Editing a helical minibinder against a bacterial phosphohistidine phosphatase

The target was a bacterial phosphohistidine phosphatase, an enzyme that removes phosphate from histidine side chains.

Target sequence: MALMDLILWRHAEAEEGSPDIQRALTEKGHKQAKKMAQWLKARLPEDARILVSPAVRAQQTASALMQDFITVDEIAPEATPQAVLKAAGWPRAGGTVLIVGHQPTLGRVIGQLLTQENESWSVKKGAVWWLCNRKRGNTSETILRASIAPDLL

The site was built from loops and short stretches of helix. It included a basic cluster (R10, R23, R57), scattered acids (E16, D20, E78) and an uncharged patch around T80 and P104. A 73-residue minibinder met it with its second and third helices.

Starting binder: NQELERLLDMARNLPLEEAMRIYDQLLELAKQNPEYEEAYKAYIRVLDRKQDELDTREEEARARGEGPDAARQ

Here is the predicted structure of the unmutated complex.
Amino acid sequence: MALMDLILWRHAEAEEGSPDIQRALTEKGHKQAKKMAQWLKARLPEDARILVSPAVRAQQTASALMQDFITVDEIAPEATPQAVLKAAGWPRAGGTVLIVGHQPTLGRVIGQLLTQENESWSVKKGAVWWLCNRKRGNTSETILRASIAPDLL
Amino acid sequence: NQELERLLDMARNLPLEEAMRIYDQLLELAKQNPEYEEAYKAYIRVLDRKQDELDTREEEARARGEGPDAARQ
């Protein structure tokens, strides 16, 4: 029995520039986001909650998937792994939560959930890591359901 | 400020794995001391850019038929 699904989506390739929060996606970044959005649309439940960093690059990435998502200041580029997990309601929020966020934070979240160690995993620009927490007797386990990057689509 | 600039310069020249160890230290300091929050934020931006550069090199090497080790050169 699944307690929740957590999907981590790193924003696609962004332009250089300042201020950092305003950096927009490149033309390549928009293509990356579109490819991944098509993959997600085919698999994402209708009631998924989509939480997006206030950074323009994250907003634009999410916009490839849908227009009506929730902007969450707590998952901005400087967010801690704990802030991301709290925003998602891990481990028992129910349903599916999709986070559009940033490295190195997403890689740290993945490391904590899969290895319970303080290691960082590489999350490519525009890539998705799909995790599930489910019941196992009196405990729970984390399952990696998928990891996919735009260049494989 | 002077120490922050030194830290940021060091991070730019370190391998990503080494730079991530310093991130762990800064994260812990910032949790306990608000005065380190700006240093943490600045460091995160350096790491984000560093990872983007490595991702780009790896992507280019793969397009040429090379392995990931070539991208790290």

All structures here were modeled, and their effects on binding are estimates that have not been tested experimentally. Each round edited the parent, meaning the best design so far. Edited residues always belong to the binder and their contact partners to the target.

1. L27I and E58P changed a leucine resting on the target's T80 and a glutamate paired with K124. The predicted outcome was a greatly destabilized complex, with no reliable binding pose. Proline in helix 3 was the likelier culprit, since it cannot donate a backbone hydrogen bond, though neither edit was tried alone.

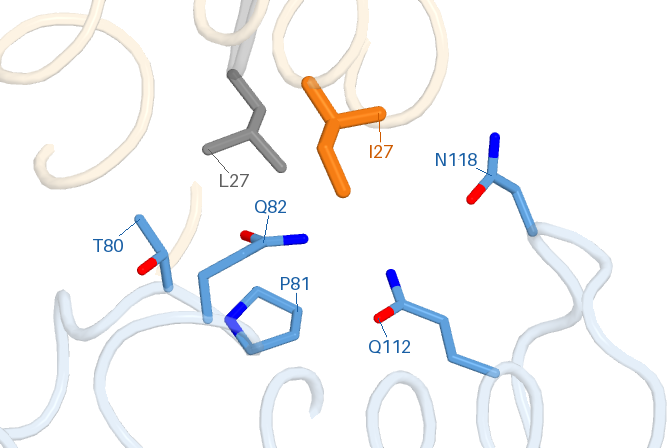
L27I near the target's T80 and P81, with the old side chain gray, the new one orange and target residues blue. Here and below, any dashes link polar atoms that lie close in one sampled model; the description keeps to bonds found in a majority of the models.

2. D24E and D48R replaced aspartates that formed salt bridges, D24 with the target's R108 and D48 with R10 and R23. In this variant, the binder's predicted hold was weaker. No trustworthy pose emerged, plausibly because the new arginine faced a cluster of like charges.

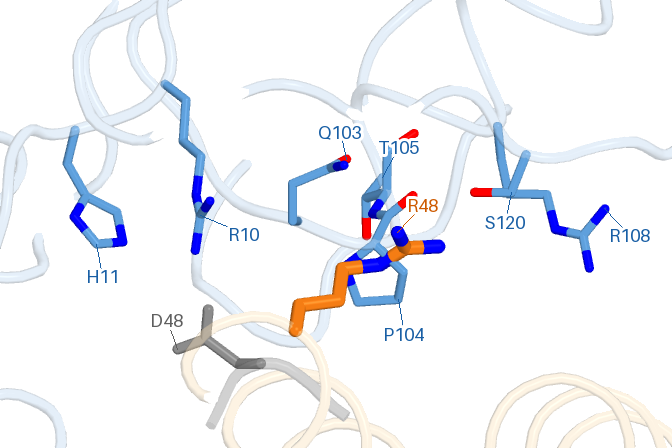
D48R near the target's R10, H11 and Q103, overlaid on the parent's pose.

3. R45K and D52Y altered the salt-bridge partners of the target's D20 and R10, respectively. Taken together, they appeared to disfavor binding in the model, leaving the placement uncertain. Lysine kept its positive charge, so suspicion fell more on tyrosine, which put a bulky neutral ring where an acid had met arginine.

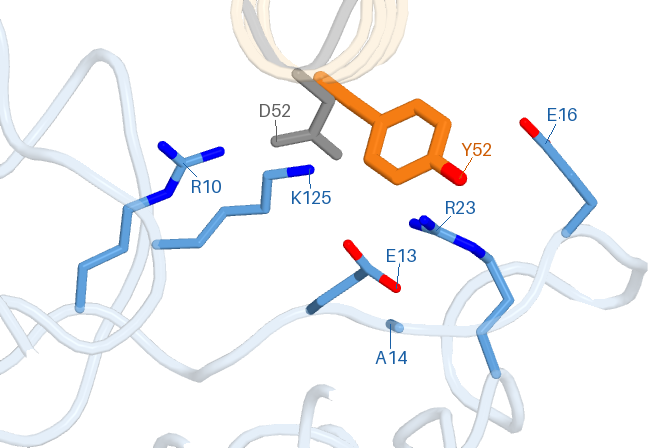
D52Y near the target's R10, R23 and K125.

4. D24F and L47T replaced the acid paired with the target's R108 and a leucine lying against P104. What they did to predicted binding was weaken it sharply. The variant found no convincing pose. Phenylalanine could not form the salt bridge and threonine offered less nonpolar surface, so either could have been responsible.

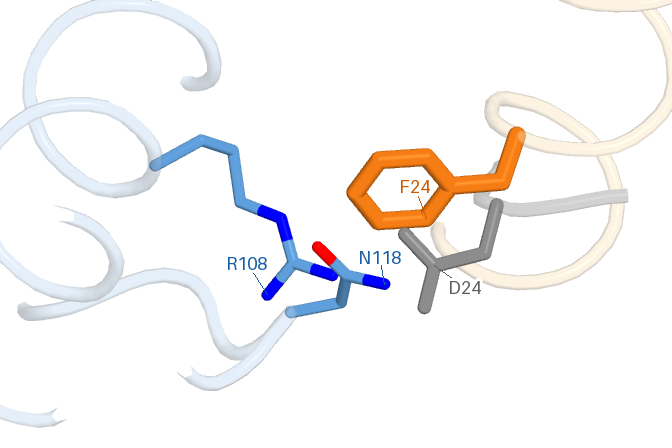
D24F beside the target's R108 and N118.

5. L47G and E58K changed that same leucine on the target's P104 and the glutamate bridging to K124. Against the parent, the predicted advantage lay heavily with the parent, and the variant could not be placed reliably. Glycine removed the packing side chain and probably loosened the helix, while lysine may have repelled K124.

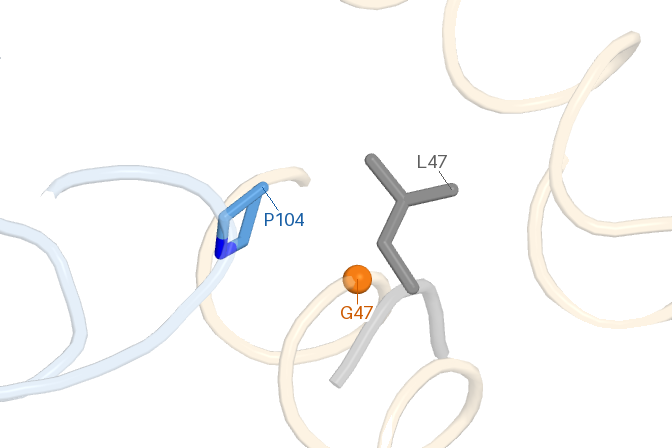
L47G opposite the target's P104.

6. Y40F and R64N changed a tyrosine that touched the target's E78 and hydrogen-bonded to its backbone, plus an arginine with no lasting contact. The predicted outcome was an essentially unchanged complex, so the parent stayed. F40 settled against T80 and N64 remained uninvolved. The binder's R45 lost its packing on D20, Q51 its hydrogen bond to Q103, and D55 its bridge to K124. The tyrosine hydroxyl seemed dispensable.

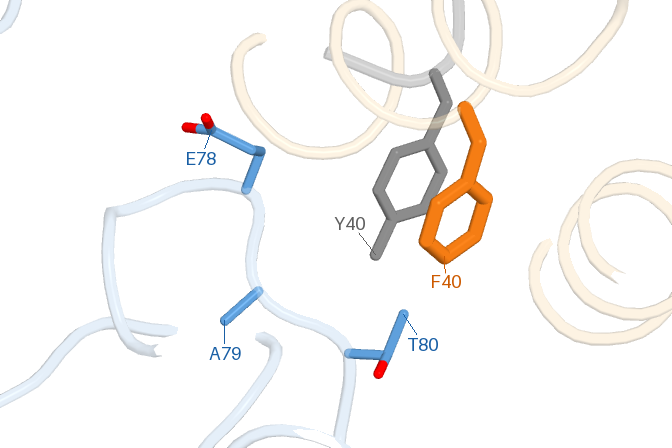
Y40F beside the target's E78, A79 and T80.

7. Y23F and D52N edited a tyrosine lying across the target's P104 and R108 and the aspartate paired with R10. The variant's modeled hold was weaker, with no dependable pose. Asparagine preserved the shape but not the charge, which suggested that position 52 needed an acid, although the missing tyrosine hydroxyl could also have mattered.

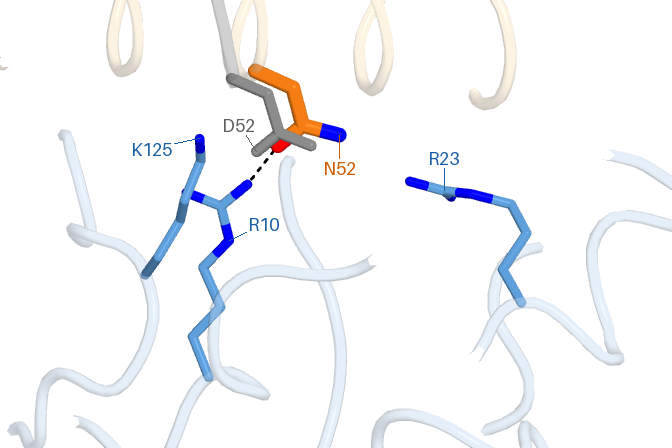
D52N near the target's R10, R23 and K125.

8. Y23D and Y40W replaced the tyrosine on the target's P104 and R108 and the tyrosine on E78. As a pair, they appeared to disfavor modeled binding strongly. No clear pose remained. Aspartate gave up the ring that covered P104, and tryptophan may have been too large for the space by E78.

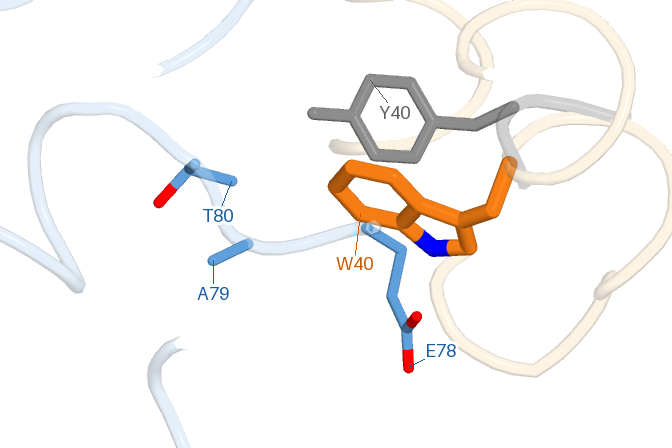
Y40W against the target's E78, A79 and T80, overlaid on the parent's pose.

9. Q51N and D52H changed a glutamine that packed against and hydrogen-bonded to the target's Q103, along with R10's aspartate partner. Their predicted effect was to weaken binding severely, leaving the docking unresolved. Asparagine may have fallen short of Q103, and histidine, like the other replacements for D52, lacked the negative charge.

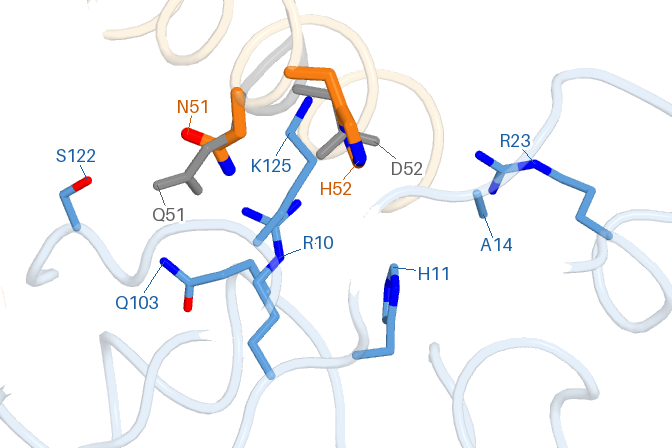
Q51N and D52H near the target's Q103, R10 and R23, overlaid on the parent's pose.

10. D48S and E53R replaced the aspartate bridging the target's R10 and R23 and a glutamate with no steady partner. Against the parent, the predicted advantage went to the variant, and both edits were carried forward. S48 hydrogen-bonded to the backbone of Q103, and R53 paired with E16. The binder's D52 gained a bridge to R57, R45 shifted its packing from D20 to E78, and R62 came near the like-charged K124. The Q51 hydrogen bond and D55's bridge to K124 disappeared. A small polar group probably suited the backbone by Q103, but the new salt bridges could equally have explained the gain.

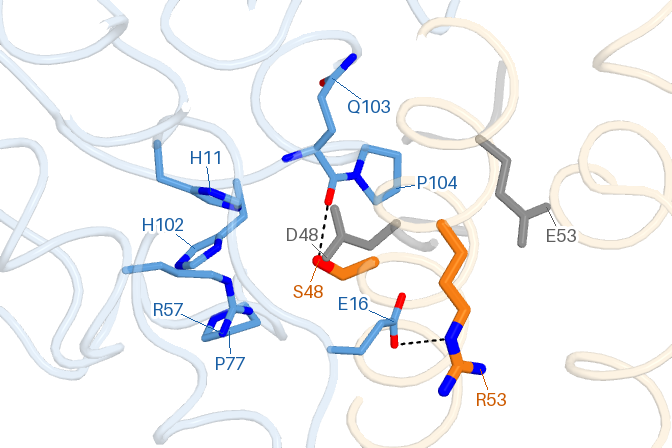
D48S and E53R with the target's Q103, R57 and E16.

11. R45Y and L47A changed residues resting on the target's E78 and P104, respectively. The computed outcome was a much less stable complex without a reliable pose. Tyrosine removed a positive charge beside an acid. Alanine suits helices, so if position 47 was to blame, lost packing would best explain all the smaller residues tried there.

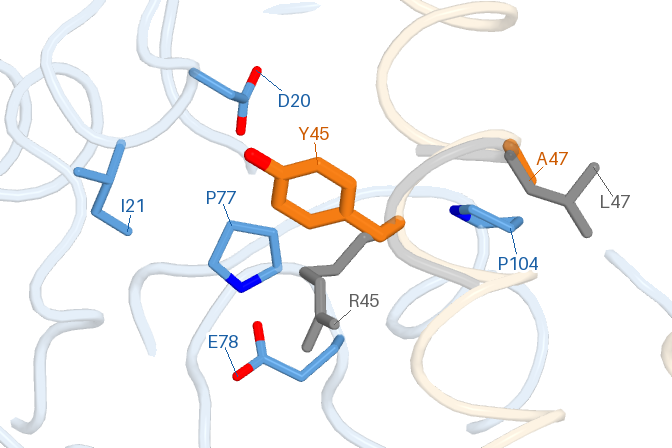
R45Y and L47A near the target's D20, E78 and P104.

12. I44K and E58Q replaced an isoleucine touching the target's E78 and P104 and a glutamate that by now had no regular contact. The variant's predicted hold was far weaker, and its position was uncertain. The likelier cause was a long, charged lysine pushed into a snug part of the interface.

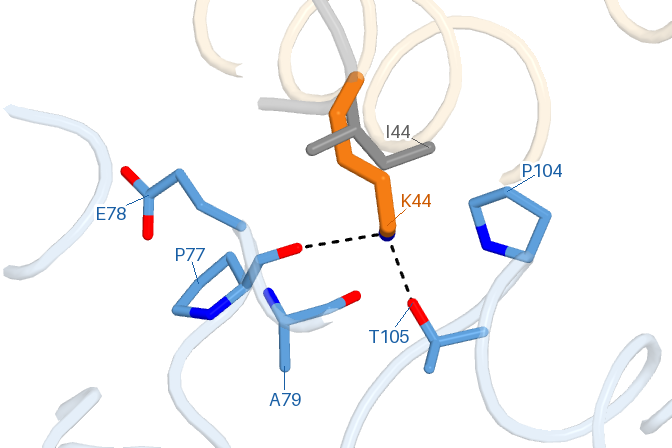
I44K among the target's P77, E78 and P104.

13. M20K and R49Q changed a methionine on the target's P104 and an arginine that bridged E16 and D20, hydrogen-bonded to the G17 backbone and sat near the like-charged R23. Together they appeared to disfavor computed binding. The binder's K20 only grazed P104 and S120, while Q49 packed against and hydrogen-bonded to the target's D20. That was probably poor compensation for the lost salt bridges, and the lysine may also have been unwelcome near R108.

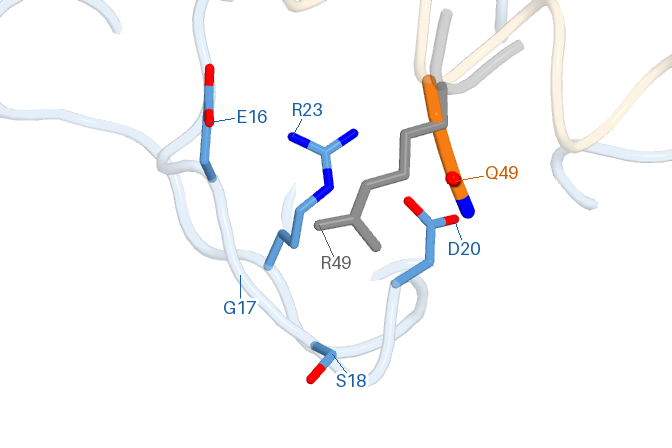
R49Q near the target's E16, G17, D20 and R23.

14. Q51I and E59F replaced the glutamine against the target's Q103 and a glutamate paired with K28. What they did to modeled binding was weaken it greatly, with no credible pose left. Phenylalanine gave up a salt bridge and put a nonpolar ring among charged residues, a plausible cost, though this round could not separate the edits.

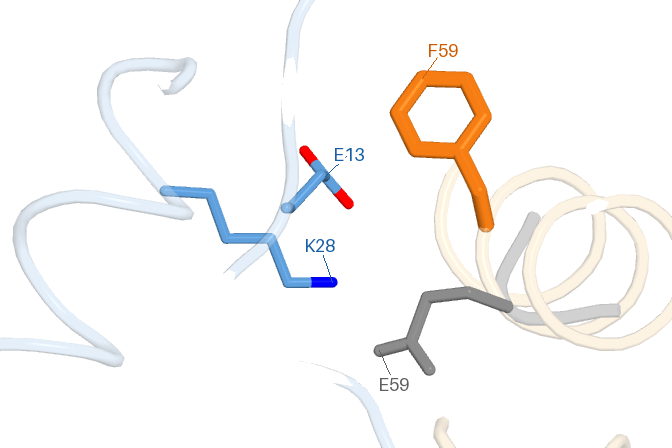
E59F near the target's E13 and K28, overlaid on the parent's pose.

15. S48E and T56S changed hydrogen-bond partners of the target's Q103 backbone and K125, respectively. In predicted binding, the parent came out far ahead, and the variant had no settled pose. Position 56 kept its hydroxyl, and position 48 had accommodated an acid before, so glutamate's extra length was the likelier problem.

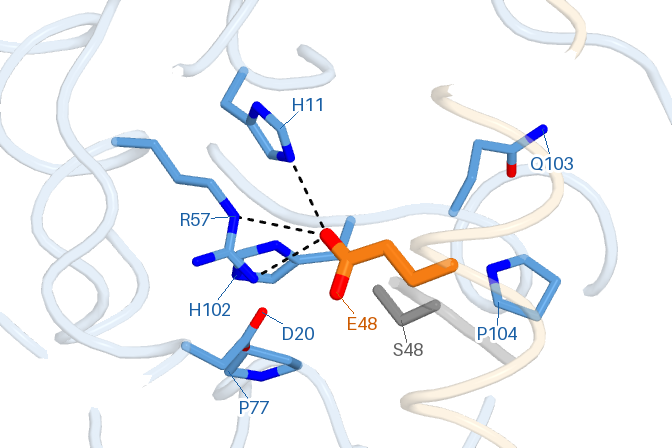
S48E near the target's R57, H102 and Q103.

16. M20E and Y40F replaced the methionine on the target's P104 and the tyrosine, which now rested on T80. The predicted outcome was a more stable complex, and this variant became the parent. F40 stayed on T80, while E20 just brushed P104, R108 and S120. The binder's I44 gained packing on T80, and R49 on R23. An acid near R108 may have helped, particularly as Y40F had been in a neutral pair earlier, but such light contacts did not fully explain the gain.

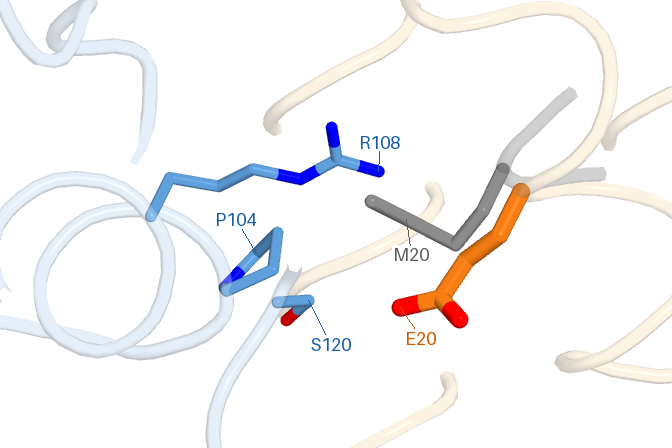
M20E near the target's P104, R108 and S120.

17. S48V and R62H replaced the serine bonded to the target's Q103 backbone and an arginine without a steady contact. The variant's expected hold was weaker. It docked differently, with V48 against E74 and A83 and H62 still unengaged. Valine had no hydroxyl for the backbone bond, which may have helped unseat the binder.

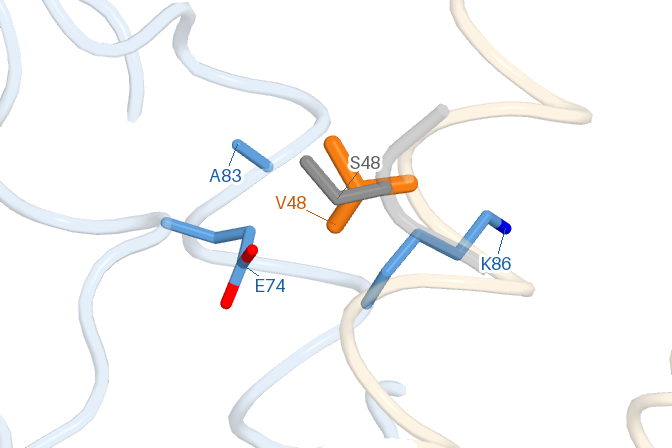
S48V near the target's E74, A83 and K86, with the parent overlaid on the variant's pose.

18. I44E and R53Q changed the isoleucine on the target's E78 and T80 and the arginine paired with E16. Taken together, they appeared to disfavor predicted binding heavily, and no firm pose emerged. Glutamate likely put a partly buried charge beside the acidic E78, while glutamine could not keep the E16 bridge.

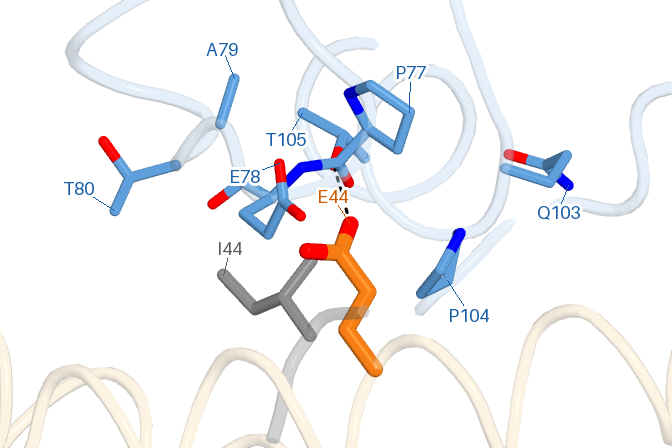
I44E among the target's E78, T80 and P104.

19. I44A and Q51I replaced the isoleucine on the target's E78 and T80 and the glutamine against Q103. Their predicted effect was to strengthen binding greatly, and both were kept. A44 still touched E78, and I51 lay across Q103 and P104. The binder's Y23 regained P104, L27 regained T80 and E20 hydrogen-bonded to S120, although R49 lost its bridge to D20. Alanine may have let the helices settle closer while isoleucine added nonpolar contact. The result also pointed to E59F as the trouble in round 14, though the parent had changed since.

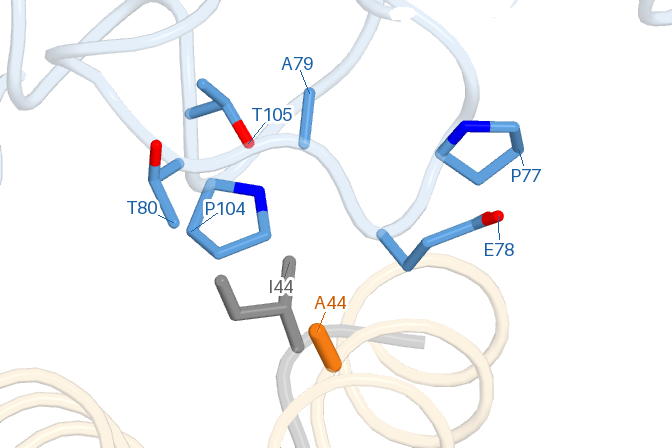
I44A among the target's E78, T80 and P104.

The round 19 design was the best overall, carrying M20E, Y40F, I44A, D48S, Q51I and E53R. Its modeled interface was well defined, and its predicted binding was far better than the starting binder's.

Final binder: NQELERLLDMARNLPLEEAERIYDQLLELAKQNPEYEEAFKAYARVLSRKIDRLDTREEEARARGEGPDAARQ

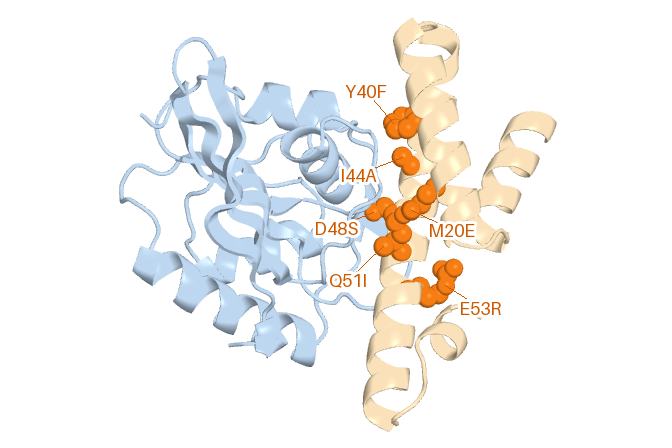
The final complex, with the target pale blue, the binder pale orange and side chains that differ from the start as orange spheres.

Because edits came in pairs, the preferences at single positions remained inferences. The predictions favored nonpolar cover for the target's P104 and T80, supplied by the binder's Y23, L27, F40, L47 and I51. They favored small residues alongside: alanine at 44, and serine at 48 to bond with the Q103 backbone.

Around that core, the predictions favored complementary charges. The binder's D52 met the target's R10, R23 and R57, D55 met R10, D24 met R108, and E59 met K28 and K125, while R45 and R49 paired with E78 and E16. E20 and T56 added hydrogen bonds to S120 and K125. R53 was less certain, since its E16 bridge did not persist in the final model. The changes to avoid, on these predictions, were a long charged residue at 44 or 48, a smaller residue at 47, loss of the acid at 52, and probably a proline within helix 3.